The binder covered a largely nonpolar surface of a CheW-like domain-containing protein from Pseudomonadota, formed by a proline-containing loop, neighbouring strands and residues near the C-terminus. All structures and binding outcomes described here were computed rather than measured.

Target sequence: MSKRFNLREFQQSVLDRMQAQAAGGGSRVSTLGVQVGDESWLVDMADINEVMSPPPLTRVPLTKPWYCGVANVRGNLYSIVDISLYNGGAEIPHEGQSRVLLLGQKFAFNAGLLVSRVLGLRNATEWERTEQDGKVLLRDGSGQVWHKLEIAQLLQQPEFLQIGA

Starting binder, a 91-residue minibinder: SSEEQKVIKGLLLKSSKNKYIMLFIILASLVEAVIKLIESGDKEKIKKAIEKFKKFIEKLLNILNPEQAKQFKFIYEVIEKVLEKEIEKLQ

Predicted structure:
């Protein structure tokens, strides 16, 4: 018998961990681990409104390959971006384990980031951190390197808003 | 022309509200692509781009709610007029 994934239990466990860290006060950080191509990335949970399967897309003509197109998500139009292609990597398939991270409402951008798969919540507060040119790398206890996806910085990049080819 | 490009950008800016920010970004990107294409002077590329815009608008109207579709169609019609005018100048 195969185990069934229970999304509600996963969501509740994430909320429980966030609440436990808030009760402790101080430097609590909850981040979501995702796979982008063959790289591991961290994204702050506060920056994500929702994780979903890739929705049906309408391609926009004359746009760069990393701009996947637009989708209607519950009555709102979203731009979907392949974050691997944006960073110069390989194209992410739009089926299988791939997911779209819908950006939080605080950014006032209806955008979703296509990632290769979701790895789950990670507590990176004690990981070794290196910063270079505004880019953050973290090394976990096993020695694996993680990239930090800073959503606010991404949205400030001129290239991210220049989707025309 | 530079003045027509400013008019198009001004219309898109007036239509950009918070809940329509993604529509504004898409339309602004299409304006930039249209400007590049007009500057190329290649009539066949311009004609192909107009055809692609028409097909995209048809698809987009099927996925937008009626209010979004109405606003987008108005903006598209302005862009189409500008493209046709620029094609006539190349003849």
């Amino acid at each position: 018998m195969s185990k069934r994934f229970n999304l509600r239990e996963f969501q509740q466990s994430v909320l429980d961990r966030m609440q436990a860290q808030a009760a402790g006060g101080g430097s609590r950080v909850s981040t979501l681990g995702v796979q982008v191509g063959d790289e591991s990335w961290l994204v702050d949970m506060a920056d994500i409104n929702e994780v979903m399967s890739p929705p049906p897309l309408t391609r926009v003509p004359l746009t760069k390959p990393w701009y996947c197109g637009v989708a209607n998500v519950r009555g709102n139009l979203y731009s979907i971006v392949d974050i691997s292609l944006y960073n110069g990597g390989a194209e992410i398939p739009h089926e299988g384990q791939s997911r779209v991270l819908l950006l939080g409402q605080k950014f006032a951008f209806n955008a979703g980031l296509l990632v290769s798969r979701v790895l789950g919540l990670r507590n990176a507060t004690e990981w070794e951190r290196t910063e270079q040119d505004g880019k953050v790398l973290l090394r976990d206890g096993s020695g694996q390197v993680w990239h930090k996806l800073e959503i606010a910085q991404l949205l400030q990049q001129p290239e991210f808003l220049q989707i025309g080819a | 022309s530079s003045e027509e490009q400013k008019v198009i950008k001004g219309l898109l800016l007036k239509s950009s509200k918070n809940k329509y920010i993604m529509l504004f970004i898409i339309l602004a990107s299409l304006v930039e692509a249209v400007i590049k294409l007009i500057e190329s002077g290649d009539k066949e590329k311009i004609k192909k781009a107009i055809e692609k815009f028409k097909k995209f608008i048809e698809k987009l109207l099927n996925i937008l709610n009626p209010e979004q579709a109405k606003q987008f169609k108005f903006i598209y019609e302005v862009i189409e007029k500008v493209l046709e005018k620029e094609i006539e100048k190349l003849q």

In the starting model, binder helix 2 lay across target Y67, S79, F109 and I163, while helix 3 followed the target loop from T58 to L62. Each mutant was built on, and compared with, the best design up to that point, termed the baseline.

The A33->D/K52->L mutant was predicted to be strongly destabilizing for binding. Binder A33 had rested on target L62, and binder K52 on target P61, but the mutant could not be placed reliably. A carboxylate beside a leucine may have been costly to bury, although the two changes were not separated.

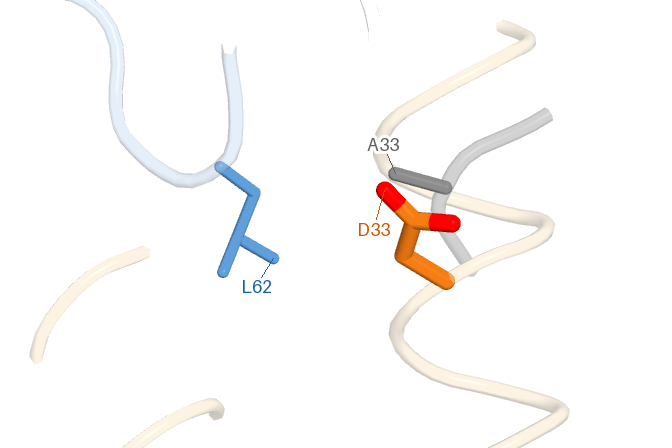
A33->D beside target L62, with the old side chain gray, the new one orange and target residues blue. Dashes in these pictures mark polar contacts in a single prediction; some don't hold up in repeat predictions, and the text doesn't count them.

For this binder, F56->L/L64->M was predicted to hinder binding. In helix 3, F56 had spanned target T58, V60 and P61, and binder loop residue L64 had met target L77. The mutant's position was uncertain; leucine may have covered the target loop less well than an aromatic ring.

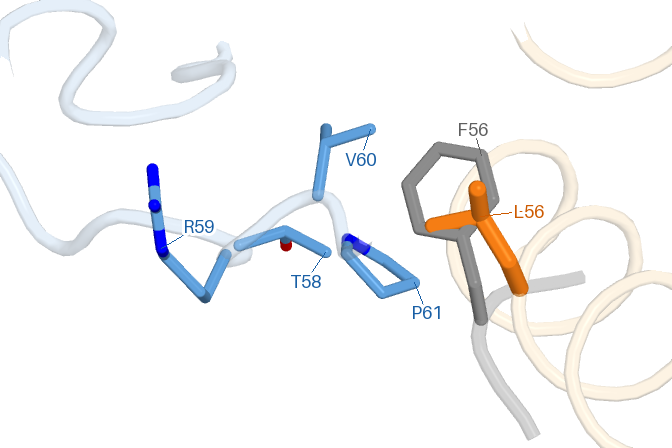
F56->L with target T58, R59, V60 and P61.

Judged against the baseline, the S29->T/F53->L/F56->M mutant had a looser predicted hold. Binder S29 had touched target I163, and binder F53 had lain on target P61 and L62. No dependable arrangement emerged, possibly because both phenylalanines facing that loop were lost at once.

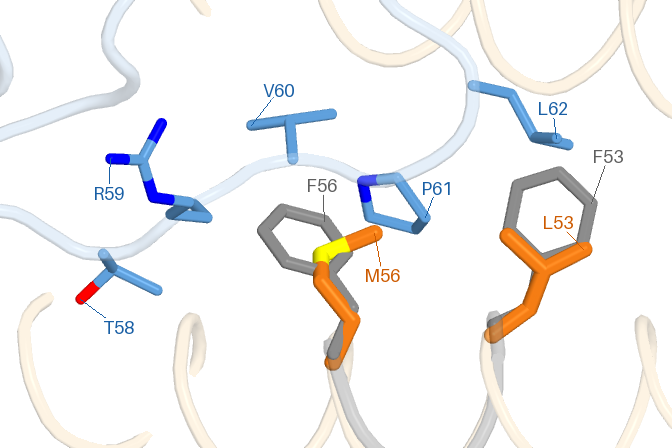
F56->M and F53->L along target T58 to L62.

With K19->E/K52->A, predicted binding improved, and this mutant became the baseline. Binder K19, in helix 2, had lacked a steady partner, whereas E19 lay against target N76 and hydrogen-bonded to the backbone of target L77. Binder A52 kept the contact with target P61, suggesting that a methyl group sufficed there. Binder M22 also reached target L77 and Y78, and binder L30 reached target P61, while binder F53 left target L62. Either change could have driven the gain.

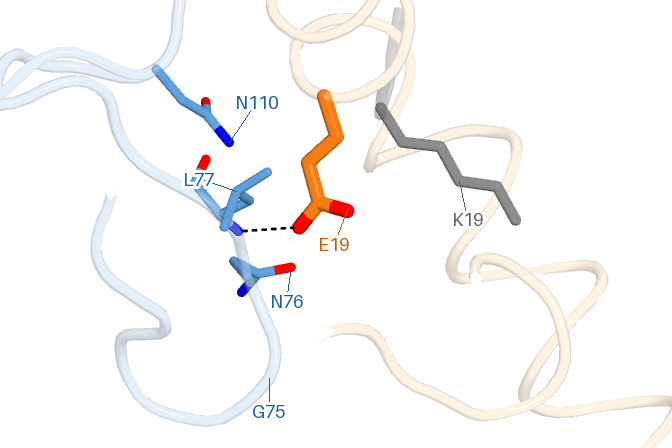
K19->E with target G75, N76, L77 and N110.

In the N18->S/S29->M/F56->Y mutant, the modelled hold was much weaker. Binder N18 had contacted target A108 to N110, hydrogen-bonding to the last. With no trustworthy model of the complex, the cause remained open: serine might have fallen short of that bond, or the tyrosine hydroxyl might have suited the nonpolar loop poorly.

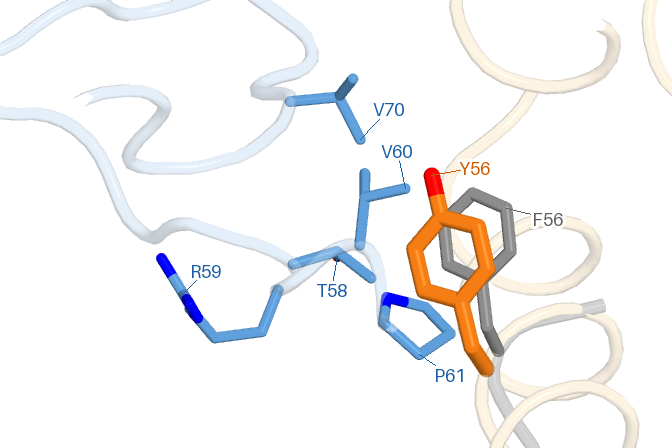
F56->Y, laid onto the earlier design's pose, with target T58 to P61 and V70.

Introducing G10->A/M22->Q/I63->M left the binder about as tight a predicted partner, and the baseline was kept. Binder Q22 traded methionine's packing on target L77 and Y78 for a hydrogen bond to target S79, retaining target F109. Binder M63 left target L77 for T58, V70 and A71, preserving its backbone bond to target N72. Binder position 10 had no steady contact either way. As the binder shifted, its S29 gained a bond to the backbone of target L161 and its E19 lost the one to target L77, so gains and losses may have cancelled.

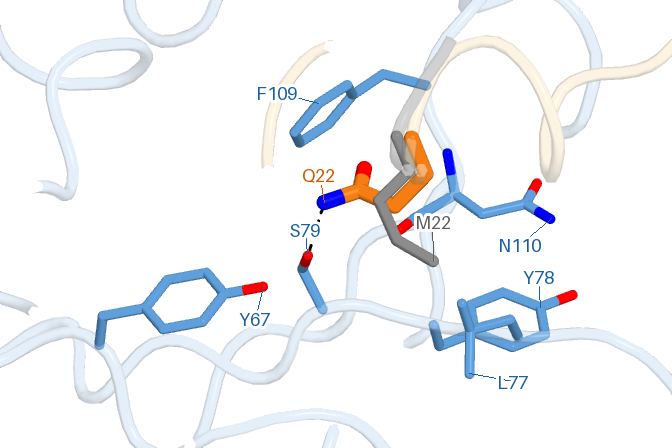
M22->Q with target Y67, L77, Y78, S79, F109 and N110.

The I21->Y/S29->D/A52->I mutant was computed to destabilize binding severely. Binder I21 had only grazed target A108 and F109, and the mutant found no clear binding position. A short carboxylate against target I163, or a branched side chain crowding target P61, could have been responsible.

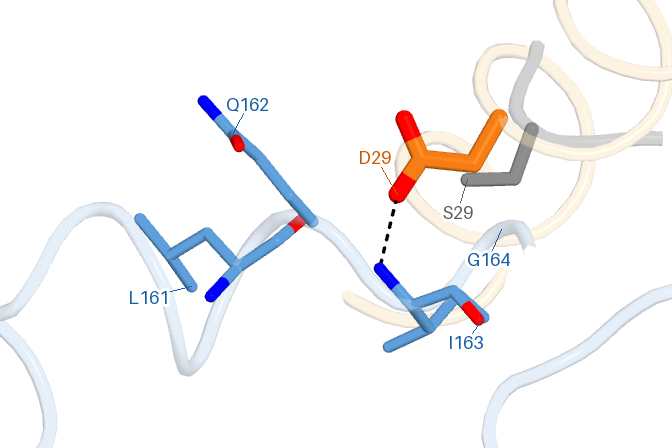
S29->D with target L161 to G164.

Together, N18->K/E19->Y/S29->L greatly hindered predicted binding. The changes replaced the binder residues that had hydrogen-bonded to target N110 and L77, and added bulk beside target I163. The resulting model was too uncertain to show which mattered.

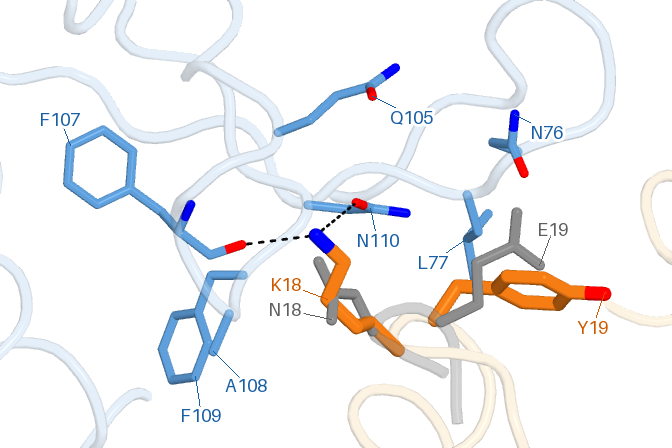
N18->K and E19->Y with target N76, L77, Q105 and F107 to N110.

Relative to the baseline, L37->W/K59->I gave a far looser modelled hold. Binder L37, in helix 2, had made no steady contact, and binder K59, in helix 3, had leaned on target T58. The mutant did not dock convincingly, and these sparse contacts did not explain so large a loss.

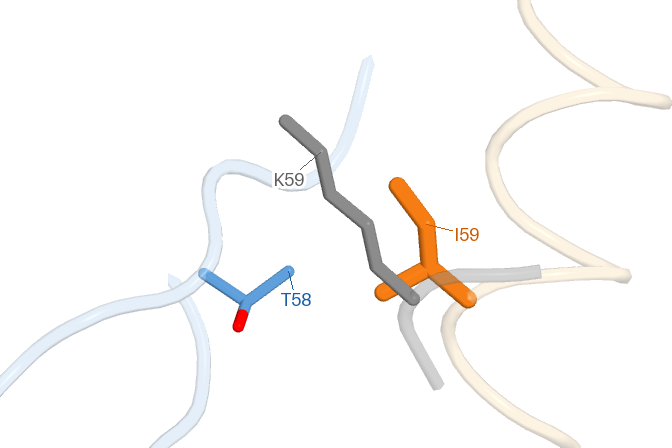
K59->I beside target T58.

For E19->R/L30->F/K59->G, predicted binding was badly impaired. Binder L30 had fitted against target V60 and P61, and no reliable placement survived the changes. Arginine could not accept a backbone hydrogen bond as glutamate could, phenylalanine may have crowded the loop, and glycine may have loosened binder helix 3.

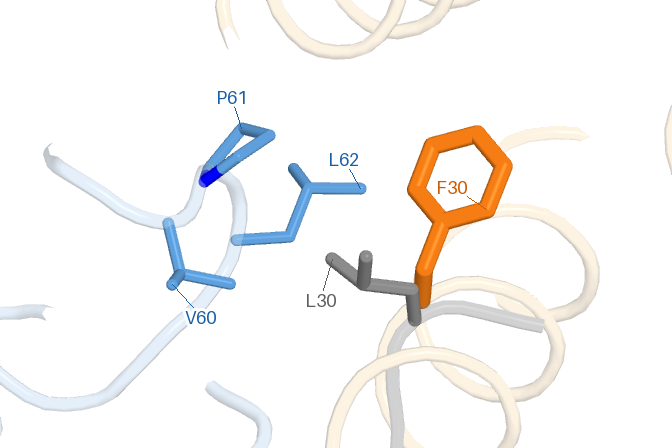
L30->F, laid onto the earlier design's pose, with target V60, P61 and L62.

In the S29->E/I63->M/Q71->K mutant, the predicted hold was stronger, making it the new baseline. Where binder S29 had touched only target I163, E29 extended to target Q162 and hydrogen-bonded to the backbone of target G164. Glutamate may have combined reach with a polar tip, which none of the earlier replacements there offered together. Binder M63 kept target N72 and L77 and added T58 and V70, and binder I26 gained target I163. Binder position 71, in helix 4, remained without a steady partner. No single change could be credited.

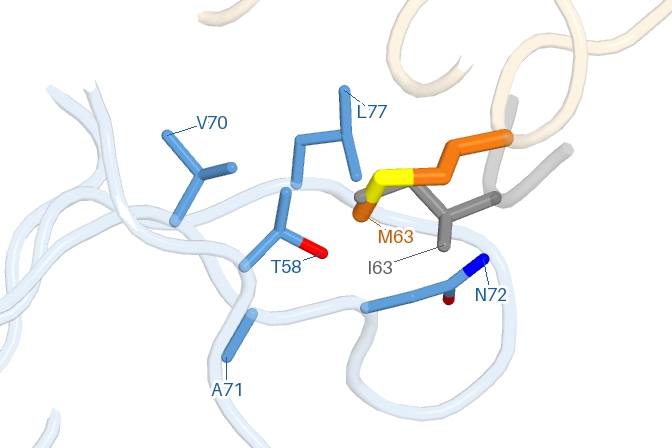
I63->M with target T58, V70, A71, N72 and L77.

With N18->G/L30->V/A49->G, the binder was expected to be an essentially unchanged partner, and the baseline stayed. Binder G18 and V30 merely brushed the areas around target A108 and V60 where the larger residues had packed, and binder G49 lost alanine's contact with target L62. These contacts apparently contributed little in this baseline.

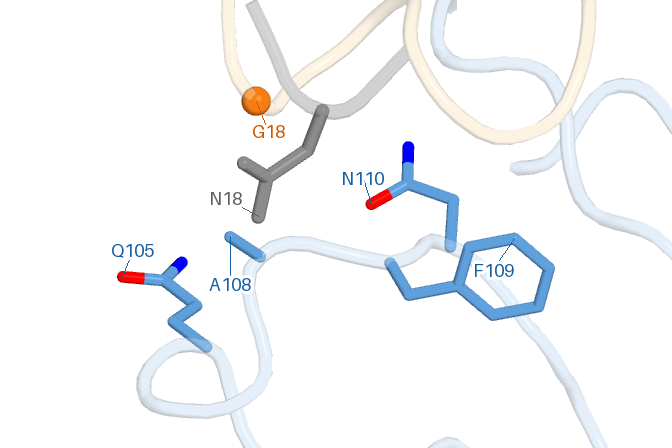
N18->G with target Q105, A108, F109 and N110.

The E19->W/M22->L/L30->F mutant was predicted to destabilize binding. Binder E19 had by then only skimmed the target, and W19 settled on target L77. Binder L22, however, lost methionine's reach to target F109 and N110, and binder F30 moved from target V60 and P61 to L62. Binder I26 exchanged target Y67 and I163 for V60. New contacts from binder N18 to target N110 and binder F53 to target P61 apparently did not compensate.

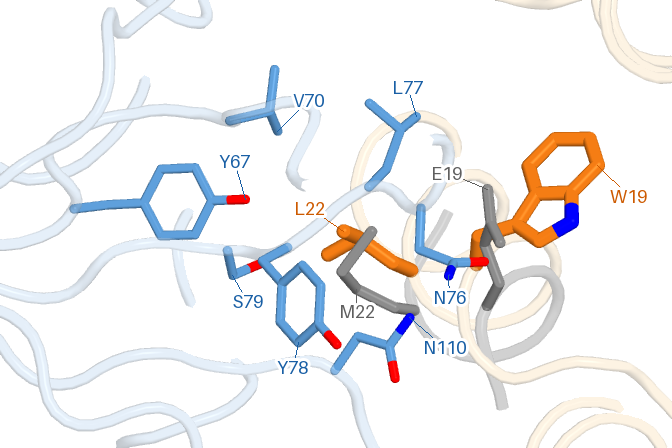
M22->L and E19->W with target Y67, V70, N76 to S79 and N110.

For this binder, M22->Q/L37->R was predicted to help binding, and both changes were carried forward. Binder Q22 retained target F109 and N110 while replacing nonpolar packing with hydrogen bonds to target S79 and the backbone of target L77. Binder R37 bonded to the backbone of the target's terminal A165, where leucine had made no steady contact, and binder E29 added a bond to the backbone of target I163. Since Q22 had earlier appeared in a neutral mutant, the gain may have depended on R37 or on the altered background.

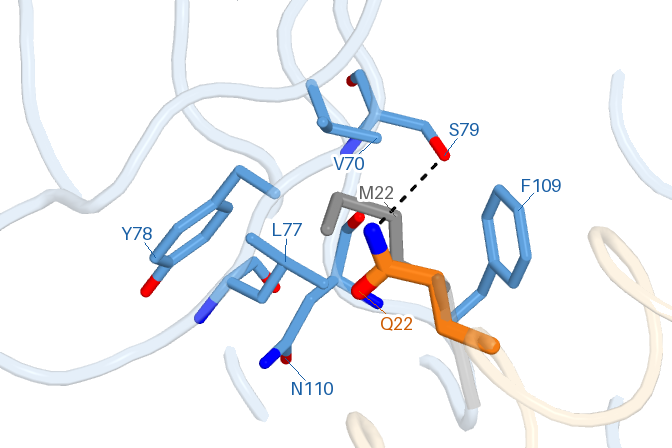
M22->Q, with the old binder laid onto the new pose, beside target V70, L77 to S79, F109 and N110.

Against this baseline, the G10->A/L30->V mutant's computed hold was neither firmer nor looser, and it was not adopted. Binder position 10, in helix 1, again had no steady partner. Binder V30 only skirted the target loop that leucine had pressed against, while binder Q22 gained a bond to the backbone of target N110. Valine thus seemed tolerated at position 30.

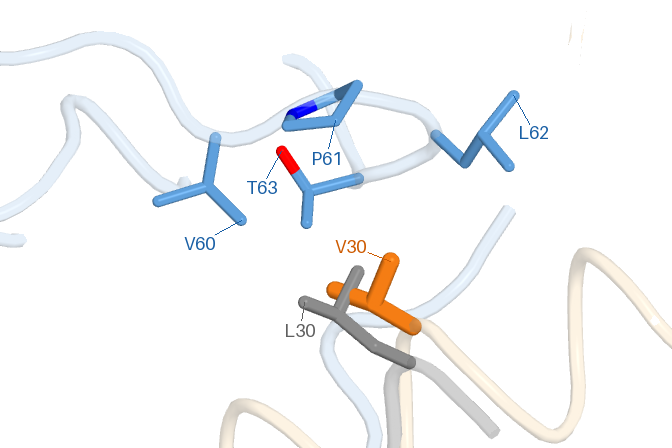
L30->V with target V60 to T63.

With I25->H/K36->R/L64->I, predicted binding improved, and the changes were kept. Binder I25 had lain on target V14 and F109; H25 instead sat among target M18, L161 and I163 and hydrogen-bonded to the L161 backbone, a role suited to a ring that is both flat and polar. Binder R36 bonded to the backbone of target G164, where lysine had lacked a steady partner, and binder I64 lost leucine's marginal contact with target L77. The binder shifted, its Q22 gaining the target N110 backbone and its L30 leaving target P61. The new bonds plausibly contributed, though none was tested alone.

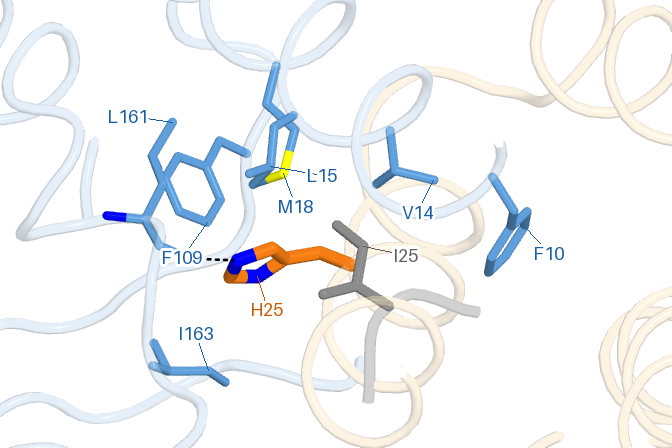
I25->H with target F10, V14, L15, M18, F109, L161 and I163.

This mutant was the best design overall, with a confidently modelled interface and far better predicted binding than the start. It combined K19->E/M22->Q/I25->H/S29->E/K36->R/L37->R/K52->A/I63->M/L64->I/Q71->K.

Final binder: SSEEQKVIKGLLLKSSKNEYIQLFHILAELVEAVIRRIESGDKEKIKKAIEAFKKFIEKLLNMINPEQAKKFKFIYEVIEKVLEKEIEKLQ

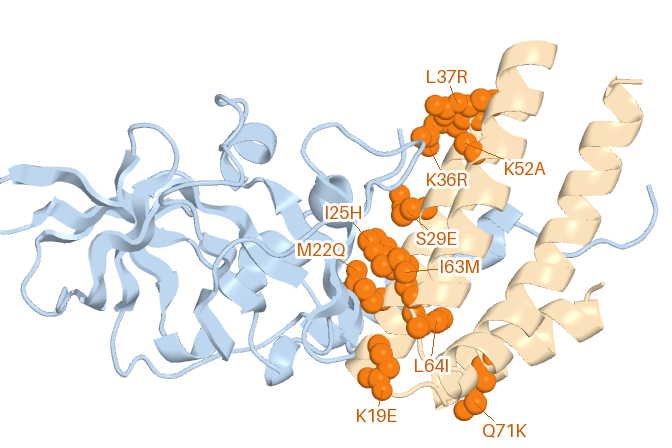
The final complex, with the target pale blue, the binder pale orange and side chains that differ from the start shown as orange spheres.

The predictions favored a nonpolar interface edged with long polar side chains. Binder H25, E29, R36 and R37 hydrogen-bonded to the target's C-terminal backbone between L161 and A165, and binder Q22 bridged target S79 and N110. Along target T58 to L62, the favored binder residues were an aromatic F56, small A33 and A52, an aliphatic residue at 30, K59 and a flexible M63. In the final model, binder I8, A28, V31, I35, I75 and I79 also covered the target's N-terminal F5, L7 and F10, flanked by salt bridges from binder E32 and E39 to target R8 and from binder K9 to target E9; these positions were never varied. The predictions disfavored mutants that replaced binder F56 or K59, or that carried aspartate at 33, phenylalanine at 30, leucine or isoleucine at 52, or threonine, aspartate, leucine or methionine at 29, although each of these was tested only alongside other changes.